The binder covers an extended surface on a DUF6950 domain-containing protein from Sphingomonadaceae. That surface runs along the target's N-terminal tail, across one side of a short helix, and onto a largely hydrophobic patch of strands and loops. The binder is an 88-residue minibinder whose third strand pairs with the tail. All structures here are modeled, so every effect on binding is a prediction rather than a measurement.

Target sequence: MARLLTPAAACSSDAVAHELRHWSTLPFVDGETDCGLSVIAYVERVSGRVLTPRPRYAGKLGGQRFLKRRGGFVAFGDWALGQLGCARCAQPVRGDVGLVDLPGSGLTASLCLGMTAMSDQPWWAARAHFEVMVTAQVPVAAWRVEGDVQCLKP

Starting binder sequence: SLEELLKEFEKFLEEVMEDEEDIKQLLEYVRENIPEILEVFIEKIGNKYYFFVVPPDRPPQPLVESDDEEIIETIKKFFKKLMKVARQ

Co-folded model of the target and the binder:
């Protein structure tokens, strides 16, 4: 037999919820709205800062070569998110960002969804071509996002 | 169609849930939330299987539990179909 559980109360609408709703209607385009650029855009909106110079590359292979020239995704993340005011963090919370290792995709930029009572690791959402991927894991790297995460209206 | 899937889902729930209020609340939850659910998945914790949903406004949450894996797998299959239809 199956049993319905009482759903947790909704949080107030926050920047994470707005971003996830935005992702649900946003086409995935390498070099424009891929996993990395979508996470950067989220941080720009929350922080009010703008990453300069803008990353420029075409297609998936262009993105891979771009990251290789920058010393890899972690090094690029340190540079990009550091410019946007985000420091590395060891215990990410909802609204923070990170890099997680996904089967088939490899290292992927992602948004922290927070913790649940049933997991001892934070949950992450990452954009992929056909869906948002969700996983609980220790991230390869994570950065604290400062700004208006909790105050956004629906 | 969404309504045909919901009727099939209701018939299944009547077979596997004893509490009619649970059935009503689950169907209402689907109608209100299915367009925004990002993903669904199953976790085994101890001797029970949990069906999780990922809404945009809170972390993943368990919605249905059962000792029977097949029941939870079937609920997941229904949700995947409902999510696909709701987004057309």
């Amino acid at each position: 037999m199956a049993r319905l559980l009482t759903p947790a109360a909704a949080c107030s609408s926050d920047a994470v919820a707005h971003e996830l709703r935005h992702w649900s209607t946003l086409p995935f385009v390498d070099g424009e709205t891929d996993c990395g650029l979508s996470v950067i855009a989220y941080v720009e909106r929350v922080s009010g800062r703008v990453l300069t110079p803008r990353p420029r590359y075409a297609g998936k292979l262009g993105g891979q070569r771009f990251l290789k020239r920058r010393g890899g995704f972690v090094a690029f993340g340190d540079w990009a998110l550091g410019q946007l005011g985000c420091a590395r963090c060891a215990q990410p919370v909802r609204g923070d960002v990170g890099l997680v290792d996904l089967p088939g995709s490899g290292l992927t930029a992602s948004l922290c969804l927070g913790m649940t009572a049933m997991s001892d690791q934070p949950w992450w959402a990452a954009r992929a071509h056909f869906e948002v991927m969700v996983t609980a894991q220790v991230p390869v790297a994570a950065w604290r996002v400062e700004g208006d995460v909790q105050c956004l209206k629906p | 169609s969404l309504e045909e899937l919901l009727k099939e889902f209701e018939k299944f729930l009547e077979e596997v849930m004893e509490d009619e209020e649970d059935i009503k609340q689950l169907l209402e939850y689907v109608r209100e939330n299915i367009p925004e659910i990002l993903e669904v998945f199953i976790e085994k914790i101890g001797n029970k299987y949990y069906f999780f949903v990922v809404p945009p406004d809170r972390p993943p949450q368990p919605l249905v539990e059962s000792d029977d894996e097949e029941i939870i797998e079937t609920i997941k299959k229904f949700f995947k179909k409902l999510m696909k239809v709701a987004r057309q």

Carrying V64I, the modeled complex appears about as stable as with the starting design. In the binder's third strand, valine only grazes target A2 through L5, and isoleucine does the same. The extra methyl group seems to find nothing to fill, and the starting design remains the running best.

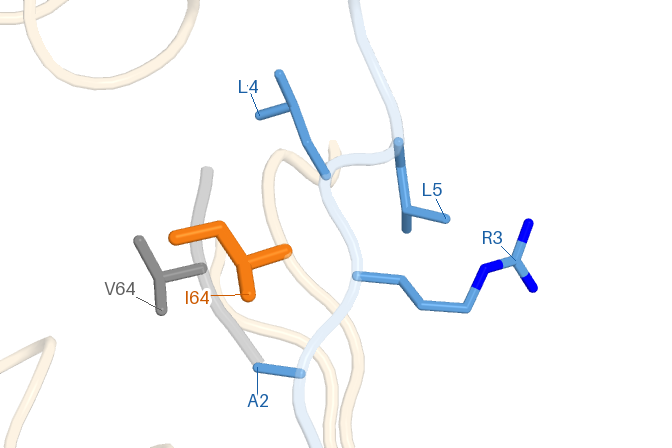
V64I beside target A2 through L5, with the old side chain gray, the new one orange and the target's residues blue. Here and below, any dashes link polar atoms that lie close in one sampled model; the text goes by what most predictions agree on, which may be fewer bonds.

The binder is changed by L63M, with no net effect on predicted binding. This third-strand position keeps its backbone hydrogen bond to target L5 but stops packing against target L4. Elsewhere, binder D57 gains contact with target S12, while binder M17 leaves target R3. Leucine's packing appears dispensable when another flexible, nonpolar residue replaces it, but the mutation is not kept.

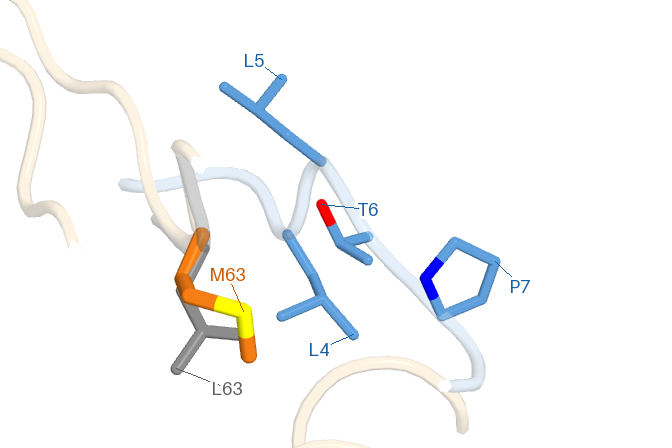
L63M with target L4 through P7.

With E15R+D22W, the binder is expected to bind about as tightly as the running best. Position 15, in the first helix, goes from brushing target M1 to having no steady contact. In the second helix, tryptophan still lies against target L4 but loses aspartate's hydrogen bond to its backbone. New packing elsewhere, including binder P59 on target T116, may compensate. The running best stands.

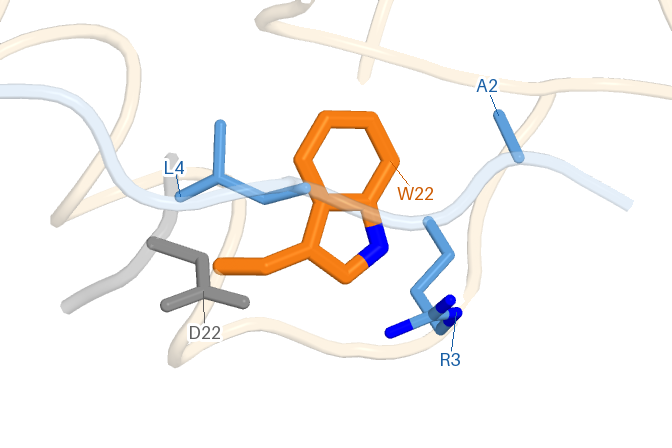
D22W with target A2, R3 and L4.

The next change is F41W+R58M, and the predicted outcome is a decline in binding. First-strand position 41 still meets target W123, and loop position 58 still meets target A10, but binder V54 loses target V134. The bulkier ring may lift the sheet off the patch, or the loop may miss arginine's charge. This step cannot separate the two, and both are dropped.

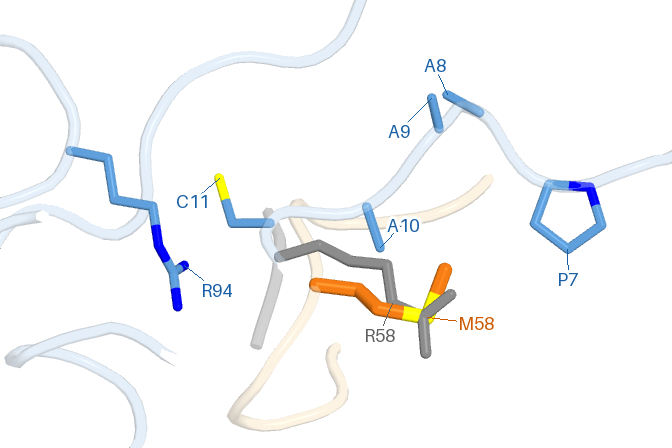
R58M with target P7 through C11 and R94.

The binder bearing I71V is predicted to stick about as well as the running best. Isoleucine in the third helix rests on target M1, whereas the shorter valine only skims target A2. That contact with the tip of the tail probably contributes little. Isoleucine stays.

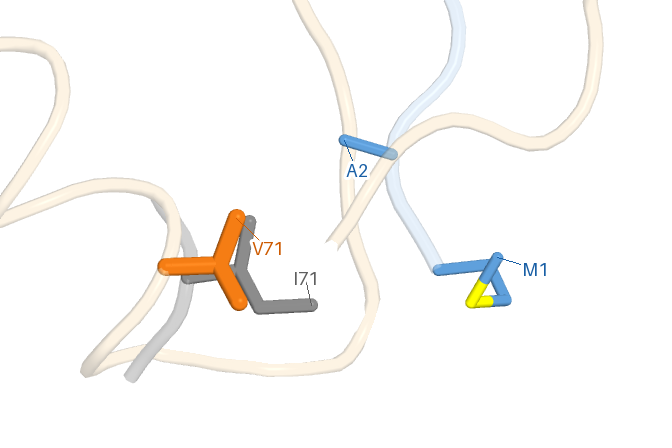
I71V with target M1 and A2.

Carrying E36M+L63E, the modeled complex appears less stable than the running best. Methionine cannot maintain the salt bridge from the binder's second helix to target R21, and nearby packing on target L20 and V134 also goes. Glutamate at 63 preserves the backbone bond to target L5 but leaves target L4. Since L63M tolerates that same loss, the broken bridge or the new charge beside a nonpolar stretch of tail is a likelier cause. Neither mutation is kept.

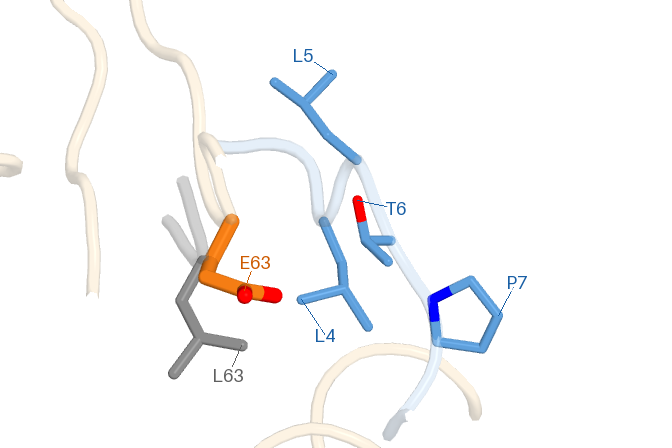
L63E with target L4 through P7.

The binder is changed by D22E+D57S, which is predicted to impair binding. The longer glutamate keeps its contacts with target L4 and adds a salt bridge to target R3. In the loop after the second strand, serine trades the backbone pairing with target C11 for packing there and hydrogen bonds to the backbone of target S12 and D14. Binder V54 and P56 lose target V134 and R21, respectively, although neighbors pick those residues up. A reseated loop may outweigh the new bonds, and the pair is discarded.

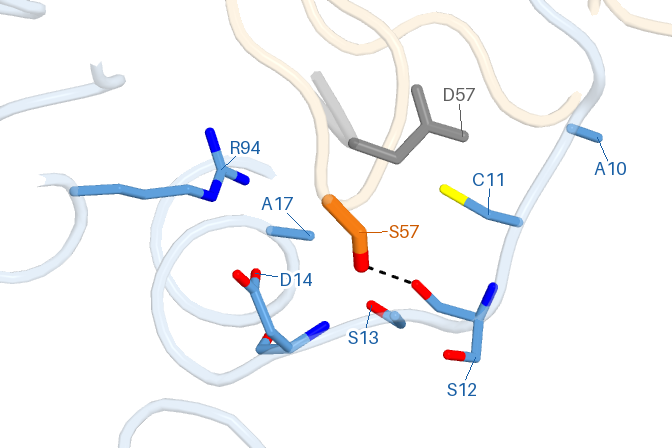
D57S with target A10 through D14, A17 and R94.

With L63I+E65A, the binder is expected to bind less tightly. Both third-strand positions keep their backbone bonds to the tail, but isoleucine stops packing on target L4 and alanine gives up the salt bridge to target R3. Side chains thus seem to matter even where strand pairing survives. The lost bridge is a plausible cause, though isoleucine's branching could also fit poorly. The running best is unchanged.

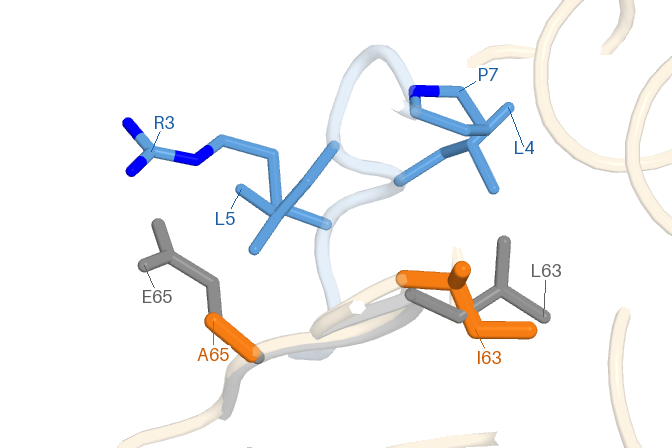
L63I+E65A with target R3, L4, L5 and P7.

The next change is D19S+F52L, and the predicted outcome is an improvement. Loop position 19 has no steady target contact before or after, and second-strand position 52 actually loses its packing on target M118. The visible gain is at binder E18, which moves from target M1 to lie against target A2 and R3, forming a backbone hydrogen bond with A2. Serine next door may let the loop settle along the tail, but neither mutation is tested alone. The pair becomes the running best.

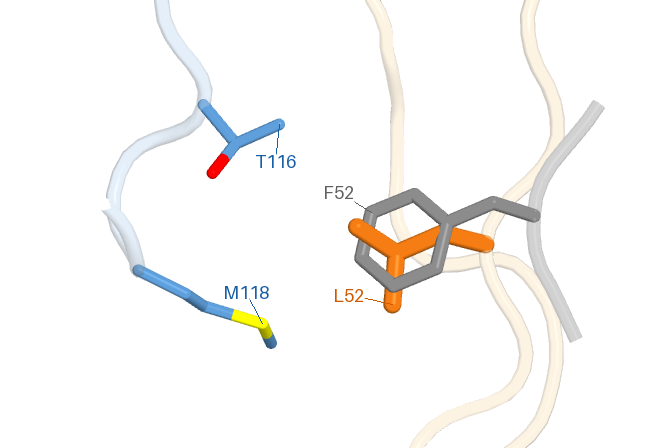
F52L with target T116 and M118.

The binder bearing E39L is predicted to stick far worse than the running best. In the first strand, glutamate lies against target V134, and leucine extends that contact to target L20 and V132. However, the pose shifts: binder V54 leaves target V134, and binder D57 and R58 lose hydrogen bonds to the backbone of target C11 and A8. A better local hydrophobic match apparently comes at the expense of the loop's grip, so glutamate stays.

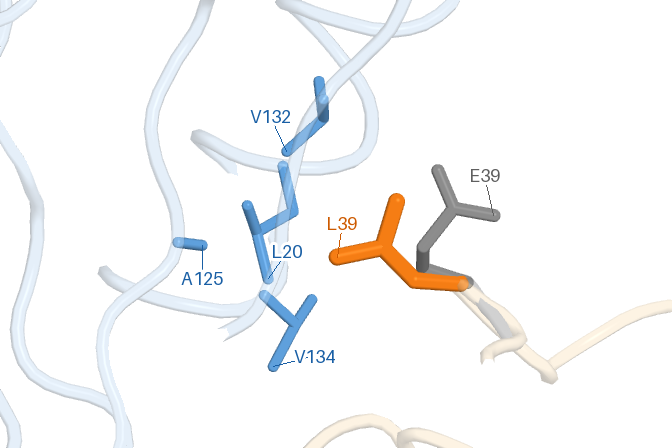
E39L with target L20, A125, V132 and V134, the old binder laid onto the new pose.

Carrying Y29E, the modeled complex appears less stable than the running best. Tyrosine in the second helix packs against target P7, which glutamate hardly reaches. Aromatic faces pair well with proline rings, and a carboxylate is probably a poor substitute. Tyrosine is retained.

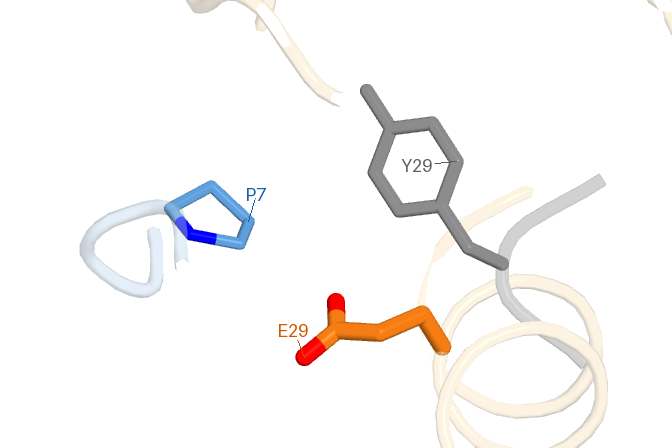
Y29E with target P7.

The binder is changed by E36K+V64I, and what follows is impaired binding in the model. Lysine loses both the packing and the salt bridge with target R21, placing a positive charge near that arginine. Isoleucine again just grazes the tail. Because V64I alone is neutral in the starting design, E36K is the likelier cause. Both are dropped.

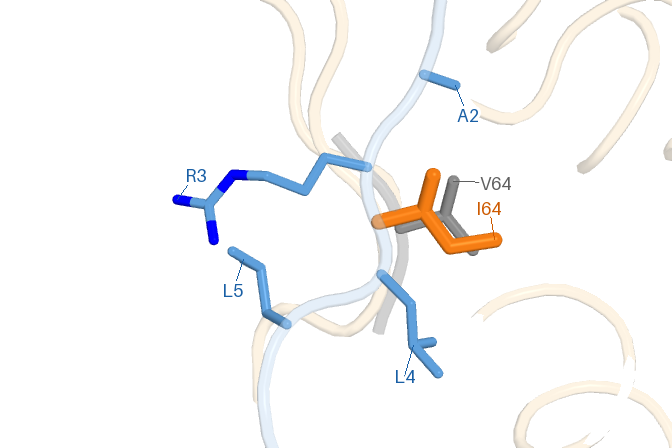
V64I with target A2 through L5.

With S66V+D67S, the binder is expected to bind far less tightly. At the end of the third strand, S66 hydrogen-bonds to the backbone of target M1 and touches target A2, while neighboring D67 only brushes M1. The variant cannot be placed reliably on the target, so its contacts are unknown. Valine lacks serine's hydroxyl, which could loosen the end of the pairing, but D67 might equally support the binder's own turn. The pair is rejected.

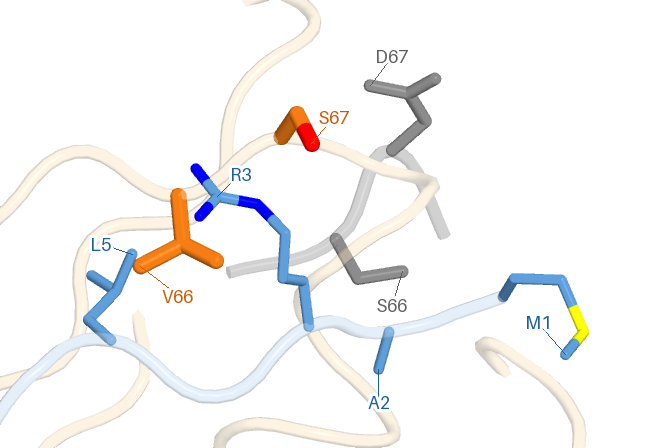
S66V+D67S with target M1, A2, R3 and L5, the variant laid onto the earlier design's pose.

The next change is E36I, and the predicted outcome is a decline. Isoleucine makes no steady contact, giving up the packing and salt bridge with target R21. This step isolates position 36 and agrees with the methionine and lysine variants, suggesting that the negative charge is what matters. Glutamate stays.

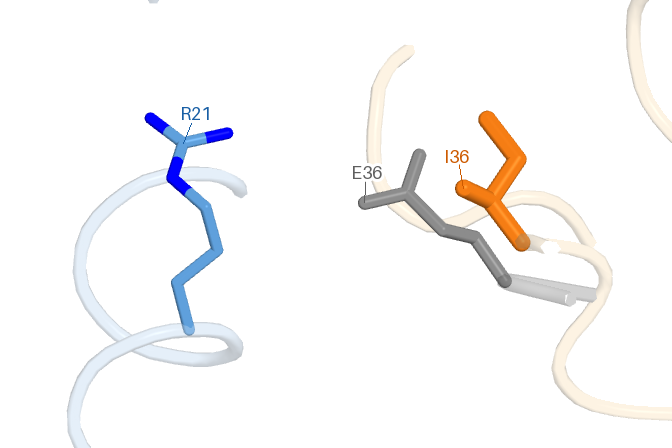
E36I with target R21.

The binder bearing I45H is predicted to stick better than the running best. Both side chains at this first-strand position pack on target M118, and binder R58 gains contact with target A9. Histidine's flat, partly polar ring may suit methionine at the edge of the patch, though the contacts do not clearly explain the gain. I45H joins the running best.

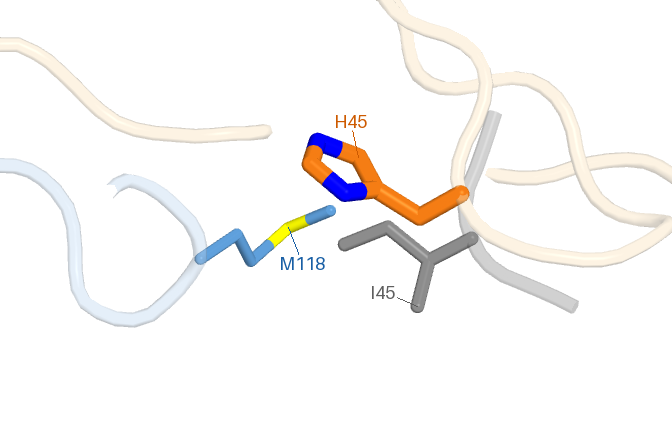
I45H with target M118.

Carrying L26I+P59A, the modeled complex appears less stable than the running best. Second-helix position 26 still packs on target L4. In the loop, alanine settles on target G114, where proline only skims target R94, L113 and M115. Meanwhile, binder Y29, L52 and R58 lose target P7, W123 and A8, respectively. Removing proline may slacken the loop, or isoleucine may shift the helix. Neither is kept.

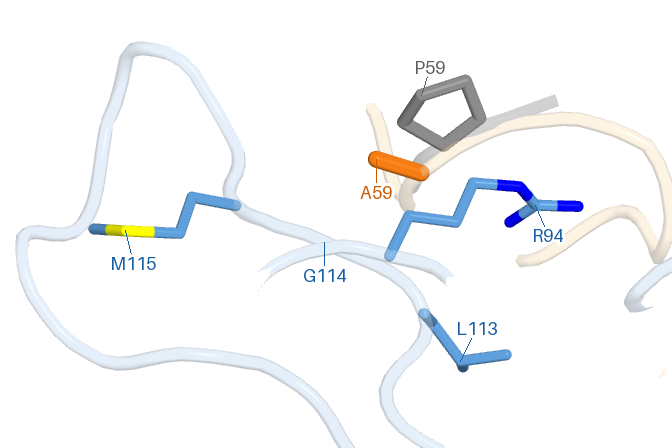
P59A with target R94, L113, G114 and M115.

The binder is changed by E18Q+P62L, which is predicted to enhance binding. Glutamine in the loop keeps the backbone bond to target A2 and the packing on target R3, though not the packing on A2. Leucine in the third strand stays on target M118 but leaves target L5. Binder L52 now reaches target T116, and binder P59 rests on target R94. Replacing proline could relax the strand and help seat the sheet, but the credit belongs to the pair, which is carried forward.

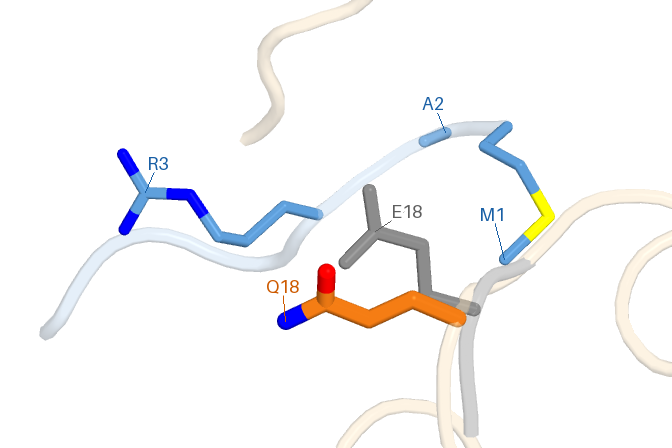
E18Q with target M1, A2 and R3.

The best design overall carries E18Q+D19S+I45H+F52L+P62L. It is predicted to bind far better than the starting design, with a confidently modeled interface.

Final binder sequence: SLEELLKEFEKFLEEVMQSEEDIKQLLEYVRENIPEILEVFIEKHGNKYYFLVVPPDRPPQLLVESDDEEIIETIKKFFKKLMKVARQ

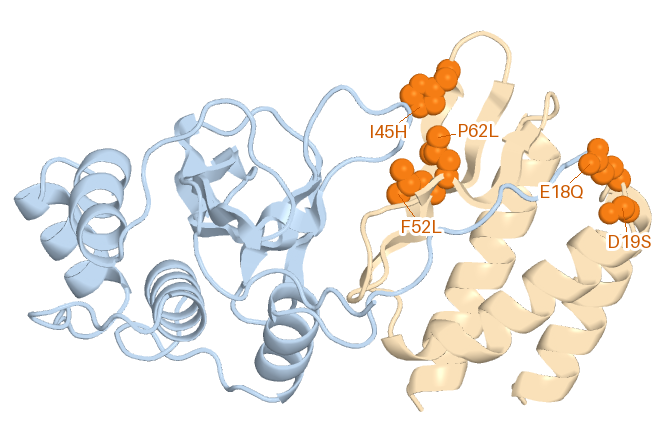
The final complex, with the target pale blue, the binder pale orange and the side chains that differ from the start as orange spheres.

The predictions favor a binder that holds the target's tail by its backbone, through binder positions 16, 18, 22, 63, 65 and 66, and pairs position 57 with target C11. Around the tail, they favor nonpolar residues at binder 17, 26 and 63 near target L4, and tyrosine at 29 against target P7. Glutamate belongs at binder 36, facing target R21, and probably at 65, facing target R3. On the hydrophobic patch, binder L38, F41, L52, V54 and P60 cover target L20, W123 and V134, while binder H45, Y50 and L62 meet target M118. Histidine at 45 is the only gain traced to a single mutation, and binder positions 64 and 71 tolerate the conservative swaps tried.

The predictions argue against removing or reversing the charge at binder 36, putting glutamate at 29, or replacing E39 with leucine. The binder's loop at 57 to 59 and its S66 and D67 also call for caution, although they are only changed in paired mutations. On this surface, added contacts do not appear to pay when they disturb the backbone bonds already in place.